User: How can a small helical binder cover exposed hydrophobic side chains when they lie among lysines and arginines that need water or a polar partner? That is the problem at this site on rho GTPase-activating protein 32-like from Galliformes.

Target, possibly one domain of the protein: MPPKELSRWWRGKHGFQVGFFPSECVELIKDKVPQSLIDSVPKPASKKQGKIITFLRSLVKARPKKAKQRETVKEGVFGCDLGEYLLHSGQDVPQVLKSCAEFIEQHGMVQGIYRLSGVASKIQKLRQEFESEQVPELTDVRDIHSVSSLCKMYFRELPSPLLSDHLYEKFSEAVSAATDEERLVRMQDVLQQLPPPHYRTLEYLMRHLACLAGSCSITNMHAKNLAIVWAPNLLRSSQSESACVSGGAAFMEVQTQSAVVEFILNHTDVLFSSKSASDVGDGAGNLGGMVDHHRS

Starting 88-residue minibinder: SEEEEKKEKTKEYIDIIIAILENFWERIDEEEDEEEFINEYAARILAVLEQAEDEGLDELVENVYDAMAELVETGGSFEEILEALKKI

Structure prediction before any mutation:
């Protein structure tokens, strides 16, 4: 049997069945192709879809090949499981997130934060510095968009997404509930199913993004904008990995991912910390003195 | 205010397209079947552009297709398309 026919057969049945058919059966199948198999052939791309395909091919063709990436040395920070990294480091949240968020909150209330891209060579240099024993000191405000890009890269490179992929359907269902009260209850329940390191890290990230959303008059990045930009870095549907996704289904997936992140971002005080909820006052002034009395 | 609403929707759609492109760019090196990966992401981008067209954002859709066509003709980089889209 030719490798092409075996490969196509194998790919089409990969999820549940294994094996070769006898040679006699292969010949019969060739002569009498069932209509159901014909209907399963992907439809030709539309004219507009063809333009987009040509564009994406052009990007791939112009990209530098990374042949040496075949044997990637395991790094201690990027690309490592979140729980394992935090256990080894003894940290509550990733150092990359903490350093980037603090720098951005102090210096990065700039237009388009997290939307605008940094410089690729600077991002890579920062990445290497975070992999070293010394945490880099982030001081140059000209690096602000490289720092924000690095922060997103950290989450994008996690082996398991921050919003665990096995919980994806539960996140989707929670945000789809009819009332805000029901959405809150269901979302809180799903969040409690996250591993503790994912929960702590998500809380830190969402509070950071909520802080930036509160400065949208300066940043021009509202909660919805931040959610759109961040969602692809935080959760993935296993459905999108399986194959031929219709255009309508693909759009719904994008909307679901950003809706989940936006909802969490808009309700951080309720979803994560009872301490902030118990201090129901308004504004930062009500919380300004709490740190001082815990020093001794 | 109808004009301000269209500007905000335009920004939202552009940000979605950029997010899809950034995800594509970060993941393409990990894929064994590049053609299927390209087809998947083309369908995602098309769905976003069709929704934008259905909401009456025809100028946005035309500008995105024009930017993509220019990149193909010039052989431009990933950074160049991102900058072009951000200017829409």
């Amino acid at each position: 049997m030719p490798p092409k026919e075996l490969s196509r057969w194998w790919r089409g049945k990969h999820g549940f069945q294994v094996g070769f058919f006898p040679s006699e059966c292969v010949e019969l199948i060739k002569d009498k192709v069932p209509q159901s198999l014909i209907d399963s052939v992907p439809k030709p791309a539309s004219k507009k879809q063809g333009k987009i395909i040509t564009f994406l091919r052009s990007l791939v063709k112009a990209r530098p090949k990374k042949a040496k990436q075949r044997e990637t040395v395991k790094e201690g920070v990027f690309g490592c499981d979140l729980g394992e990294y935090l256990l080894h480091s003894g940290q509550d949240v990733p150092q990359v997130l903490k350093s980037c968020a603090e720098f951005i909150e102090q210096h990065g209330m700039v237009q388009g934060i997290y939307r605008l891209s940094g410089v690729a060579s600077k991002i890579q240099k920062l990445r290497q510095e975070f992999e070293s024993e010394q945490v880099p000191e982030l001081t140059d405000v000209r690096d602000i968009h490289s720092v924000s890009s690095l922060c997103k890269m950290y989450f994008r490179e996690l082996p398991s997404p921050l919003l665990s992929d096995h919980l994806y359907e539960k996140f989707s269902e929670a945000v789809s509930a009819a009332t805000d009260e029901e959405r809150l209850v269901r979302m809180q329940d799903v969040l409690q199913q996250l591993p503790p390191p994912h929960y702590r890290t998500l809380e830190y990230l969402m509070r950071h993004l909520a802080c930036l959303a509160g400065s949208c008059s300066i940043t021009n990045m509202h909660a919805k904008n931040l959610a759109i930009v961040w969602a692809p870095n935080l959760l993935r549907s296993s459905q999108s990995e399986s194959a031929c996704v219709s255009g309508g289904a693909a759009f719904m997936e994008v909307q679901t991912q950003s809706a989940v992140v936006e909802f969490i971002l808009n309700h951080t005080d309720v979803l994560f910390s009872s301490k902030s909820a118990s201090d129901v006052g308004d504004g930062a002034g009500n919380l300004g003195g709490m740190v001082d009395h815990h020093r001794s | 205010s109808e004009e301000e609403e269209k500007k905000e929707k335009t920004k939202e759609y552009i940000d979605i397209i950029i997010a899809i492109l950034e995800n594509f760019w970060e993941r393409i090196d990990e894929e064994e079947d590049e053609e299927e990966f390209i087809n998947e992401y083309a369908a995602r981008i098309l769905a976003v552009l069709e929704q934008a067209e259905d909401e009456g954002l025809d100028e946005l859709v035309e500008n995105v297709y024009d930017a993509m066509a220019e990149l193909v003709e010039t052989g431009g980089s990933f950074e160049e398309i991102l900058e072009a889209l951000k200017k829409i």

Expert: All structures and binding effects here are computed predictions, not experimental measurements. Each step makes replacements in the best design so far, called the reference.

User: Binder E22, in helix 1, pairs with target K152 and hydrogen-bonds to S117. Y65, in helix 3, lies against target K48, K51 and I52. What do E22K and Y65M do?

Expert: Predicted binding is essentially unchanged, so the start remains the reference. M65 keeps the same partners, suggesting that a ring is dispensable there. K22 sits near the target's positive K152 and R156, with no evident net cost for the pair.

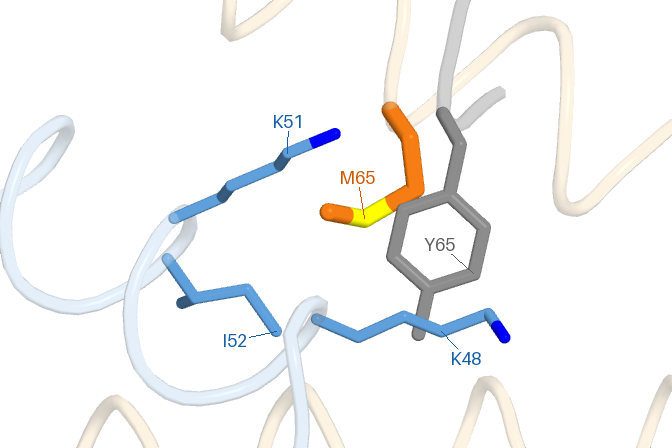
Y65M beside target K48, K51 and I52, with the old side chain gray, the new one orange and target residues blue. Throughout, dashed lines are the polar contacts of just the one model drawn; the text goes by what most predictions agree on, which may be fewer bonds.

User: What about Y13F and G76V? Y13, in helix 1, rests on target F251, while loop residue G76 grazes target L59 and A62.

Expert: The pair is predicted to be harmless, but brings no gain and is not kept. F13 still meets F251, so the hydroxyl probably matters little. V76 finds no lasting partner.

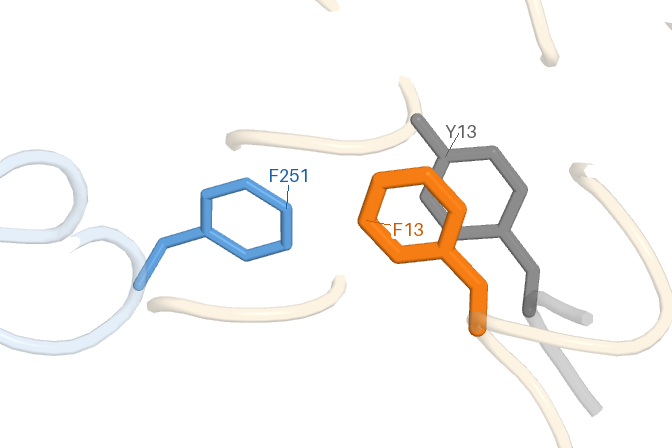
Y13F beside target F251.

User: W25, in helix 1, touches target L59 and R63. K86, in helix 4, touches target L116 and hydrogen-bonds to S117. How do W25F and K86Y fare?

Expert: Predicted binding is stronger, and both enter the reference. F25 retains only R63. Y86 lies along target Q111, G112, R115 and L116, hydrogen-bonding to Q111 and the G112 backbone. A broad ring with a polar tip plausibly suits this stretch, though the step cannot divide the credit.

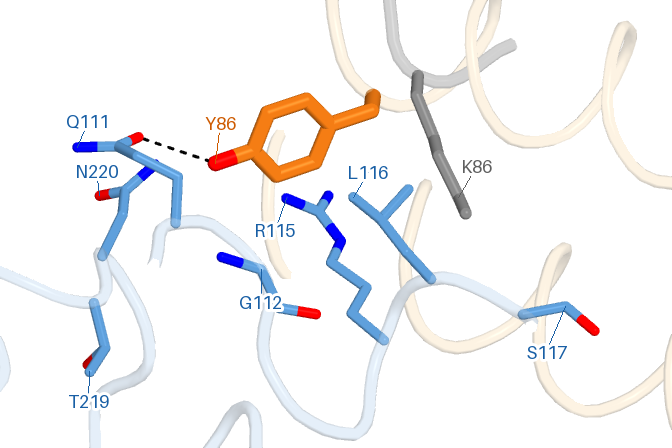
K86Y with target Q111, G112, R115, L116 and S117.

User: Suppose E22K, A42E, M68L and Y86K come together. E22 pairs with target K152, A42 in helix 2 touches target I52 and I53, M68 in helix 3 touches target I52 and F55, and Y86 has the contacts just described.

Expert: Predicted binding is much weaker, and the set is dropped. No reliable bound arrangement emerges, so contacts cannot explain it. Putting a carboxylate against isoleucines at position 42 is one possible cause.

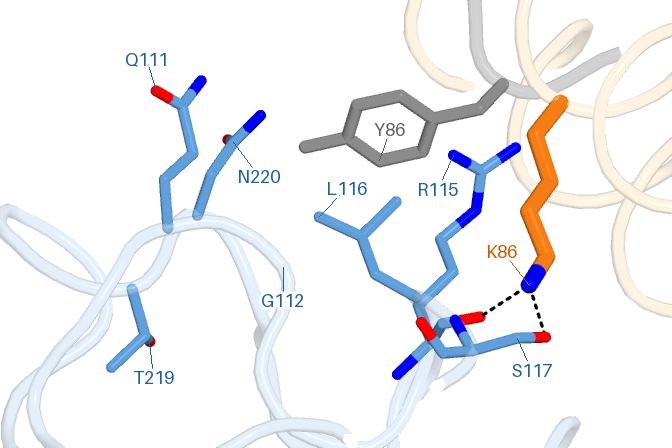
Y86K with target Q111, G112, R115, L116 and S117.

User: Binder I38, in helix 2, nestles against target I53, L56 and R57. What does I38M do alone?

Expert: It is predicted to be harmful, so I38 stays. Methionine keeps L56 and R57 but loses I53. In this background, the stiffer, branched isoleucine may fit the target helix better.

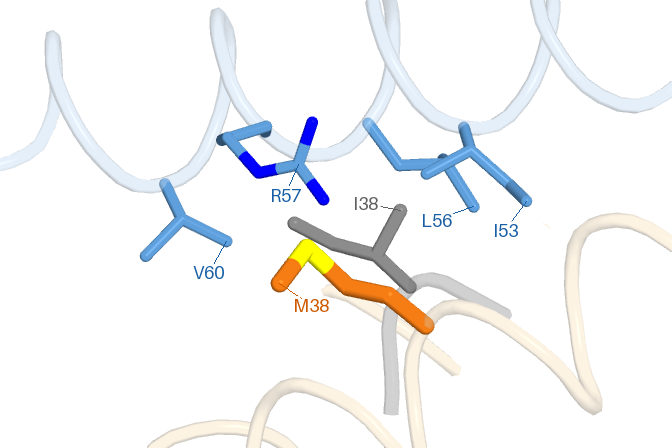
I38M with target I53, L56, R57 and V60.

User: And A19N, where the helix 1 alanine touches target P232?

Expert: Predicted binding is improved, and N19 joins the reference. It keeps the P232 contact and adds a hydrogen bond to the backbone of target I228. The short amide probably helps by reaching a backbone group that a methyl cannot bond to.

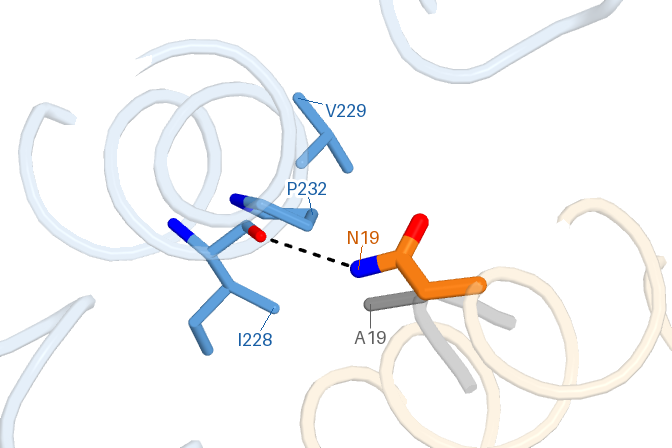
A19N with target I228, V229 and P232.

User: How about N23D, N39R, L46Q and F78L? N23, in helix 1, has no stable partner. In helix 2, N39 brushes target Q49 and I53, and L46 rests on target Q49 and I52. F78, in helix 4, meets target L59.

Expert: Together they greatly reduce predicted binding and are discarded. D23 gains a salt bridge to target R156, but R39 remains peripheral, and Q46 and L78 only skim their partners. Lost packing may outweigh the new charge pair, though no single replacement can be blamed.

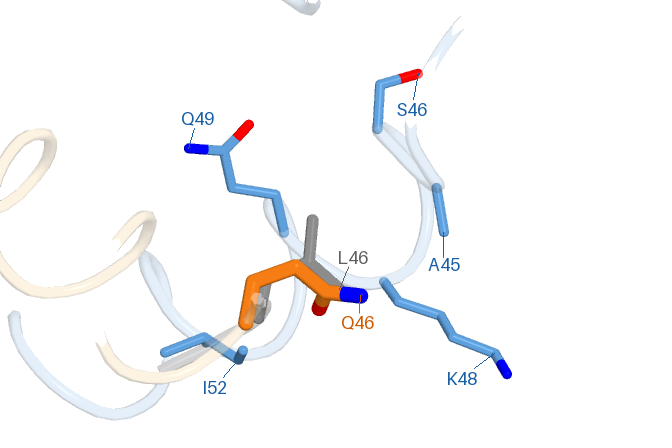
L46Q with target K48, Q49 and I52.

User: Binder E55, in helix 2, has no persistent contact with the target. What follows from E55Y?

Expert: Predicted binding is much weaker, so E55 stays. Tyrosine makes no persistent contact either, and the interface does not explain the loss. An effect on the binder's own fold is conceivable.

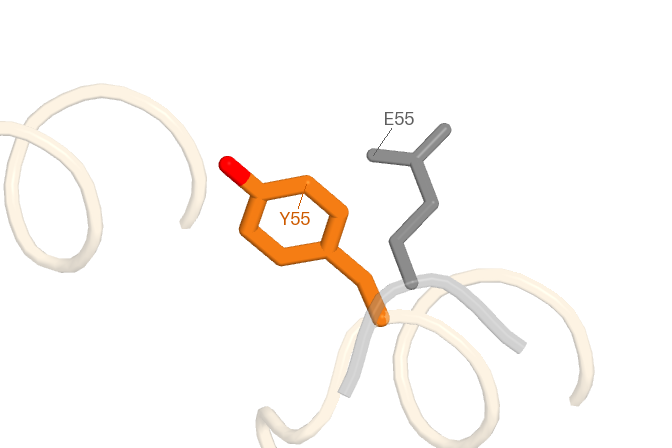
E55Y, with no target residue near enough to draw.

User: Consider K11Y, D15E, A43S and S77I. In helix 1, K11 touches target R115 and bonds to the N220 backbone, while D15 pairs with R115 and touches target V229. A43, in helix 2, grazes target Q49 and G247, and loop residue S77 grazes target L59.

Expert: This step is predicted to be harmful and is not kept. The binder shifts, with Y11 and E15 still on R115, S43 bonding to Q49 and I77 at the margin. Position 11 loses its bond to N220, and binder N19 its bond to target I228, which may explain the decline.

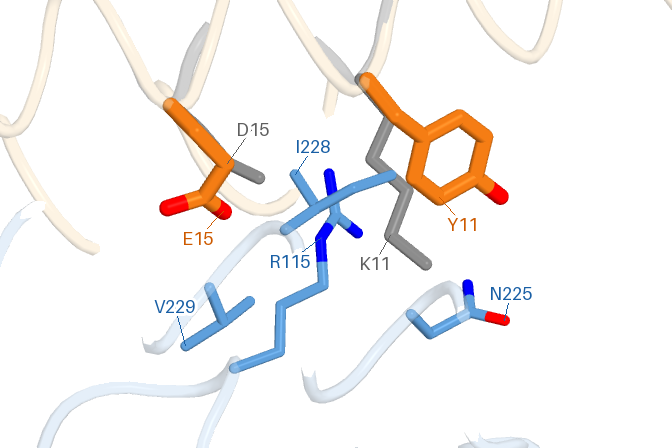
K11Y and D15E with target R115, N225, I228 and V229, the old binder overlaid on the new pose.

User: What happens with I14V and I16V in helix 1? I14 just reaches target R115, and I16 rests on target V254.

Expert: Predicted binding is sharply reduced, and both isoleucines stay. The valines keep those same contacts, so the size of the loss is not readily explained. Nearby, binder E8 loses its bond to target N225, hinting that smaller side chains alter how the helix sits.

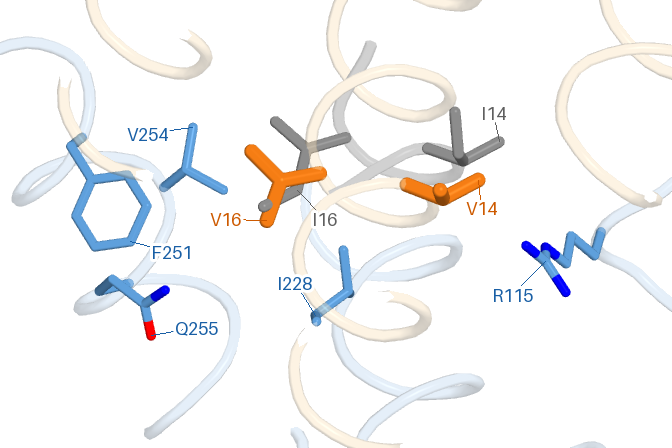
I14V and I16V with target R115, I228, F251 and V254.

User: F25 now touches target R63, while Y86 touches target L116 and bonds to S117 and the R115 backbone. What if F25W and Y86K restore the starting residues?

Expert: The reversal is predicted to be very harmful, so the reference stands. W25 regains target L59, and K86 still reaches R115, L116 and S117. With such similar partners, the difference may lie in fit, perhaps that of a rigid ring compared with a flexible lysine.

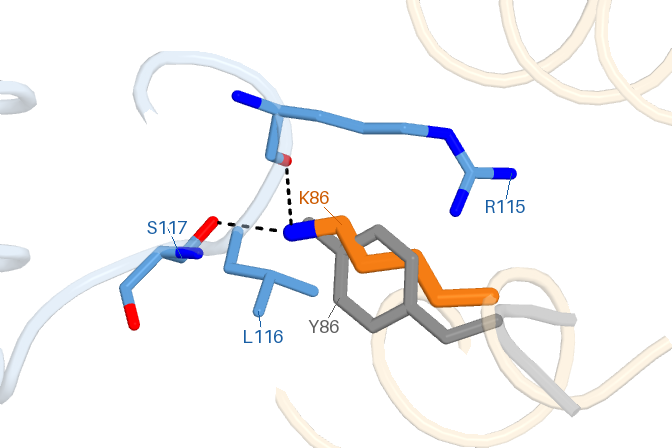
Y86K with target R115, L116 and S117.

User: Take E8S, F24M, E34Y and Y86E. In helix 1, E8 bonds to target N225, and F24 covers target L56 and V60. E34, in helix 2, pairs with target R63, and Y86 sits on the target's R115 to S117 loop.

Expert: Predicted binding is far weaker, and none is retained. S8 and E86 have no lasting contacts, M24 keeps only L56, and Y34 trades the salt bridge for contact with V60. Losses in several places probably add up.

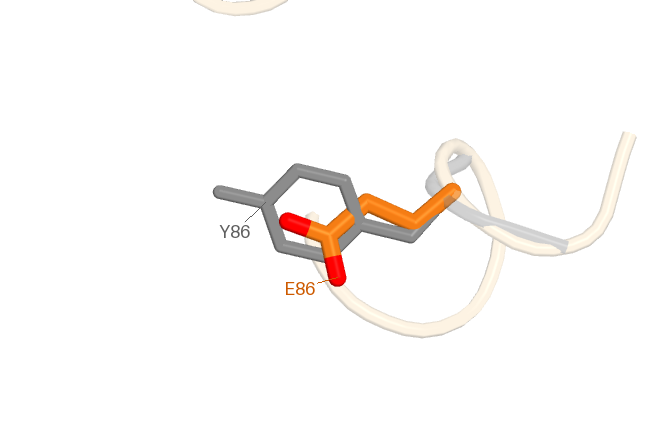
Y86E, the old binder overlaid on the new pose, with no target residue near enough to draw.

User: In helix 2, R44 leans on target A250, and L46 on target Q49 and I52. What do R44A and L46Q give?

Expert: They give stronger predicted binding and enter the reference. A44 meets target F251, Q46 keeps Q49, and binder K11 gains a hydrogen bond to target N225. Removing a long, charged side chain may let the helix settle against F251. L46Q also appears in an earlier losing set, so its own effect is unresolved.

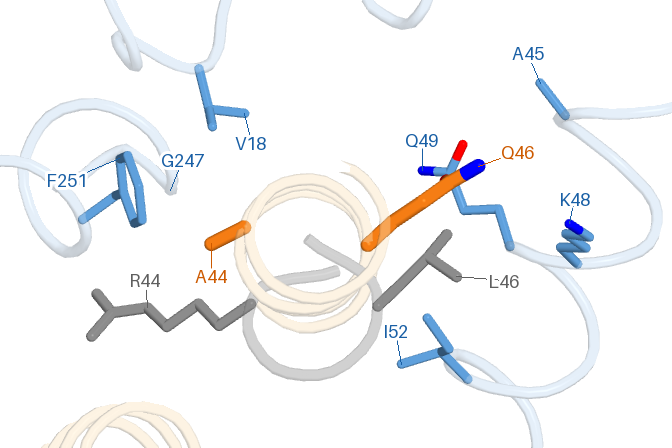
R44A and L46Q with target Q49, I52, G247 and F251.

User: Binder K9, in helix 1, lies close to the like-charged target K224. How does K9L fare?

Expert: Predicted binding is reduced, so K9 stays. Leucine finds no steady partner, and the binder shifts, losing the bonds from its E8 to target N225 and from its K11 to the target N220 backbone. That rearrangement may cost more than relieving the repulsion gains.

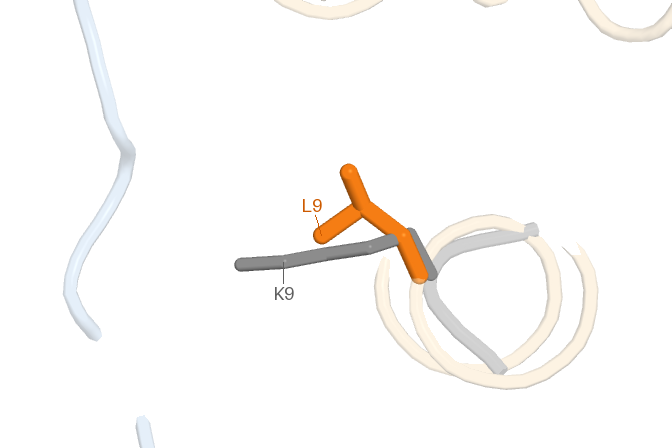
K9L, the old binder overlaid on the new pose, with no target residue near enough to draw.

User: What about F25W alone, with F25 resting on target R63?

Expert: Predicted binding is weaker, and the reference holds. Tryptophan adds target L59, while binder E22 loses a salt bridge to target R156. The larger ring may disturb its surroundings in this background.

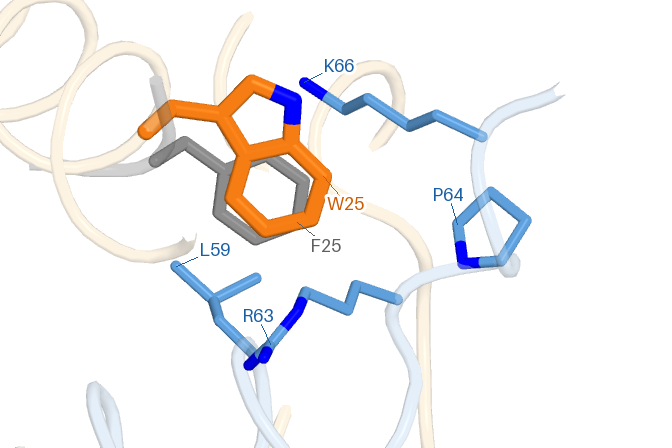
F25W with target L59, R63, P64 and K66.

User: And F25W with I38M, where F25 touches target R63 and I38 touches target I53, L56 and R57?

Expert: The pair is predicted to be harmful and is set aside. W25 again adds L59 and M38 again loses I53, so neither seems to compensate for the other.

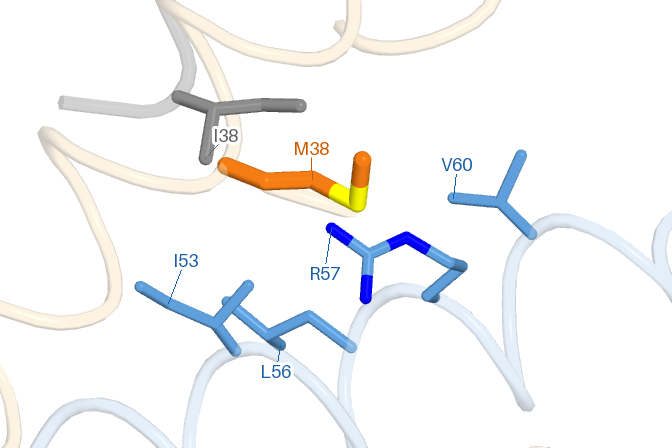
I38M with target I53, L56, R57 and V60.

User: Suppose F25W and I38M come with E26D and Y41R. E26, in helix 1, lies against target R156 in a salt bridge, and Y41, in helix 2, skims target L56 and A250.

Expert: Predicted binding is improved, and all four are kept. W25 touches target L59 and R63 and bonds to R63 through its own backbone, while M38 touches target L56 and R57. D26 and R41 hardly reach the target, but binder I16 and Q51 gain contact with target F251. Comparison with the previous step shows that E26D, Y41R or both turn the result around, perhaps indirectly, since their own contacts do not explain it.

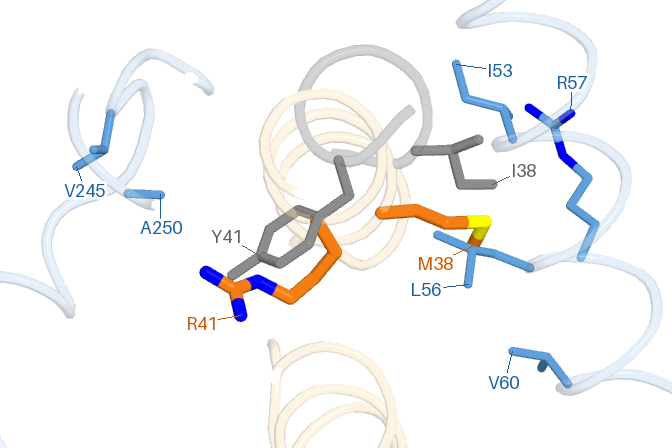
I38M and Y41R with target I53, L56, R57 and A250.

User: Which design is best overall?

Expert: It is this latest reference: SEEEEKKEKTKEYIDIIINILENFWDRIDEEEDEEEFMNERAAAIQAVLEQAEDEGLDELVENVYDAMAELVETGGSFEEILEALYKI

It carries A19N, E26D, I38M, Y41R, R44A, L46Q and K86Y, with position 25 back to tryptophan. Its predicted binding is much stronger than the start's, and its interface is modelled with confidence.

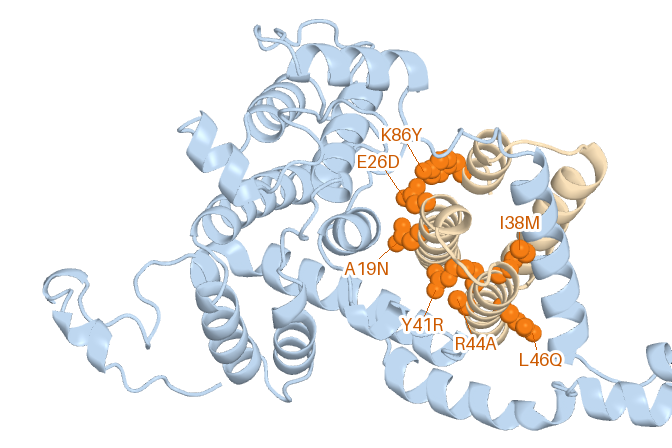
The final complex, with the target pale blue, the binder pale orange and side chains that differ from the start as orange spheres.

User: So what does this target want from a binder?

Expert: The predictions favor hydrophobic cover for the target helix from I52 to V60, supplied by binder F24, W25, M38, A42, I45, M68, L71, V72 and I81. Binder I16, A47, V48 and Q51 surround target F251. Many of these positions are never varied, so their roles rest on modelled contacts.

Among polar contacts, the predictions favor a short amide at binder position 19 for the target I228 backbone and, less directly, tyrosine at 86 for the target's R115 to S117 loop. Binder E8 and K11 add hydrogen bonds, and E12, D15, D29, E35 and E53 meet the target's positive charges. Alanine at 44 is favored together with glutamine at 46.

The predictions argue against shortening I14 and I16 together, tyrosine at 55, leucine at 9 and, judging from combined replacements, a charge at 86. W25 and M38 are favored only in the company of D26 and R41, so those four are best treated as a set.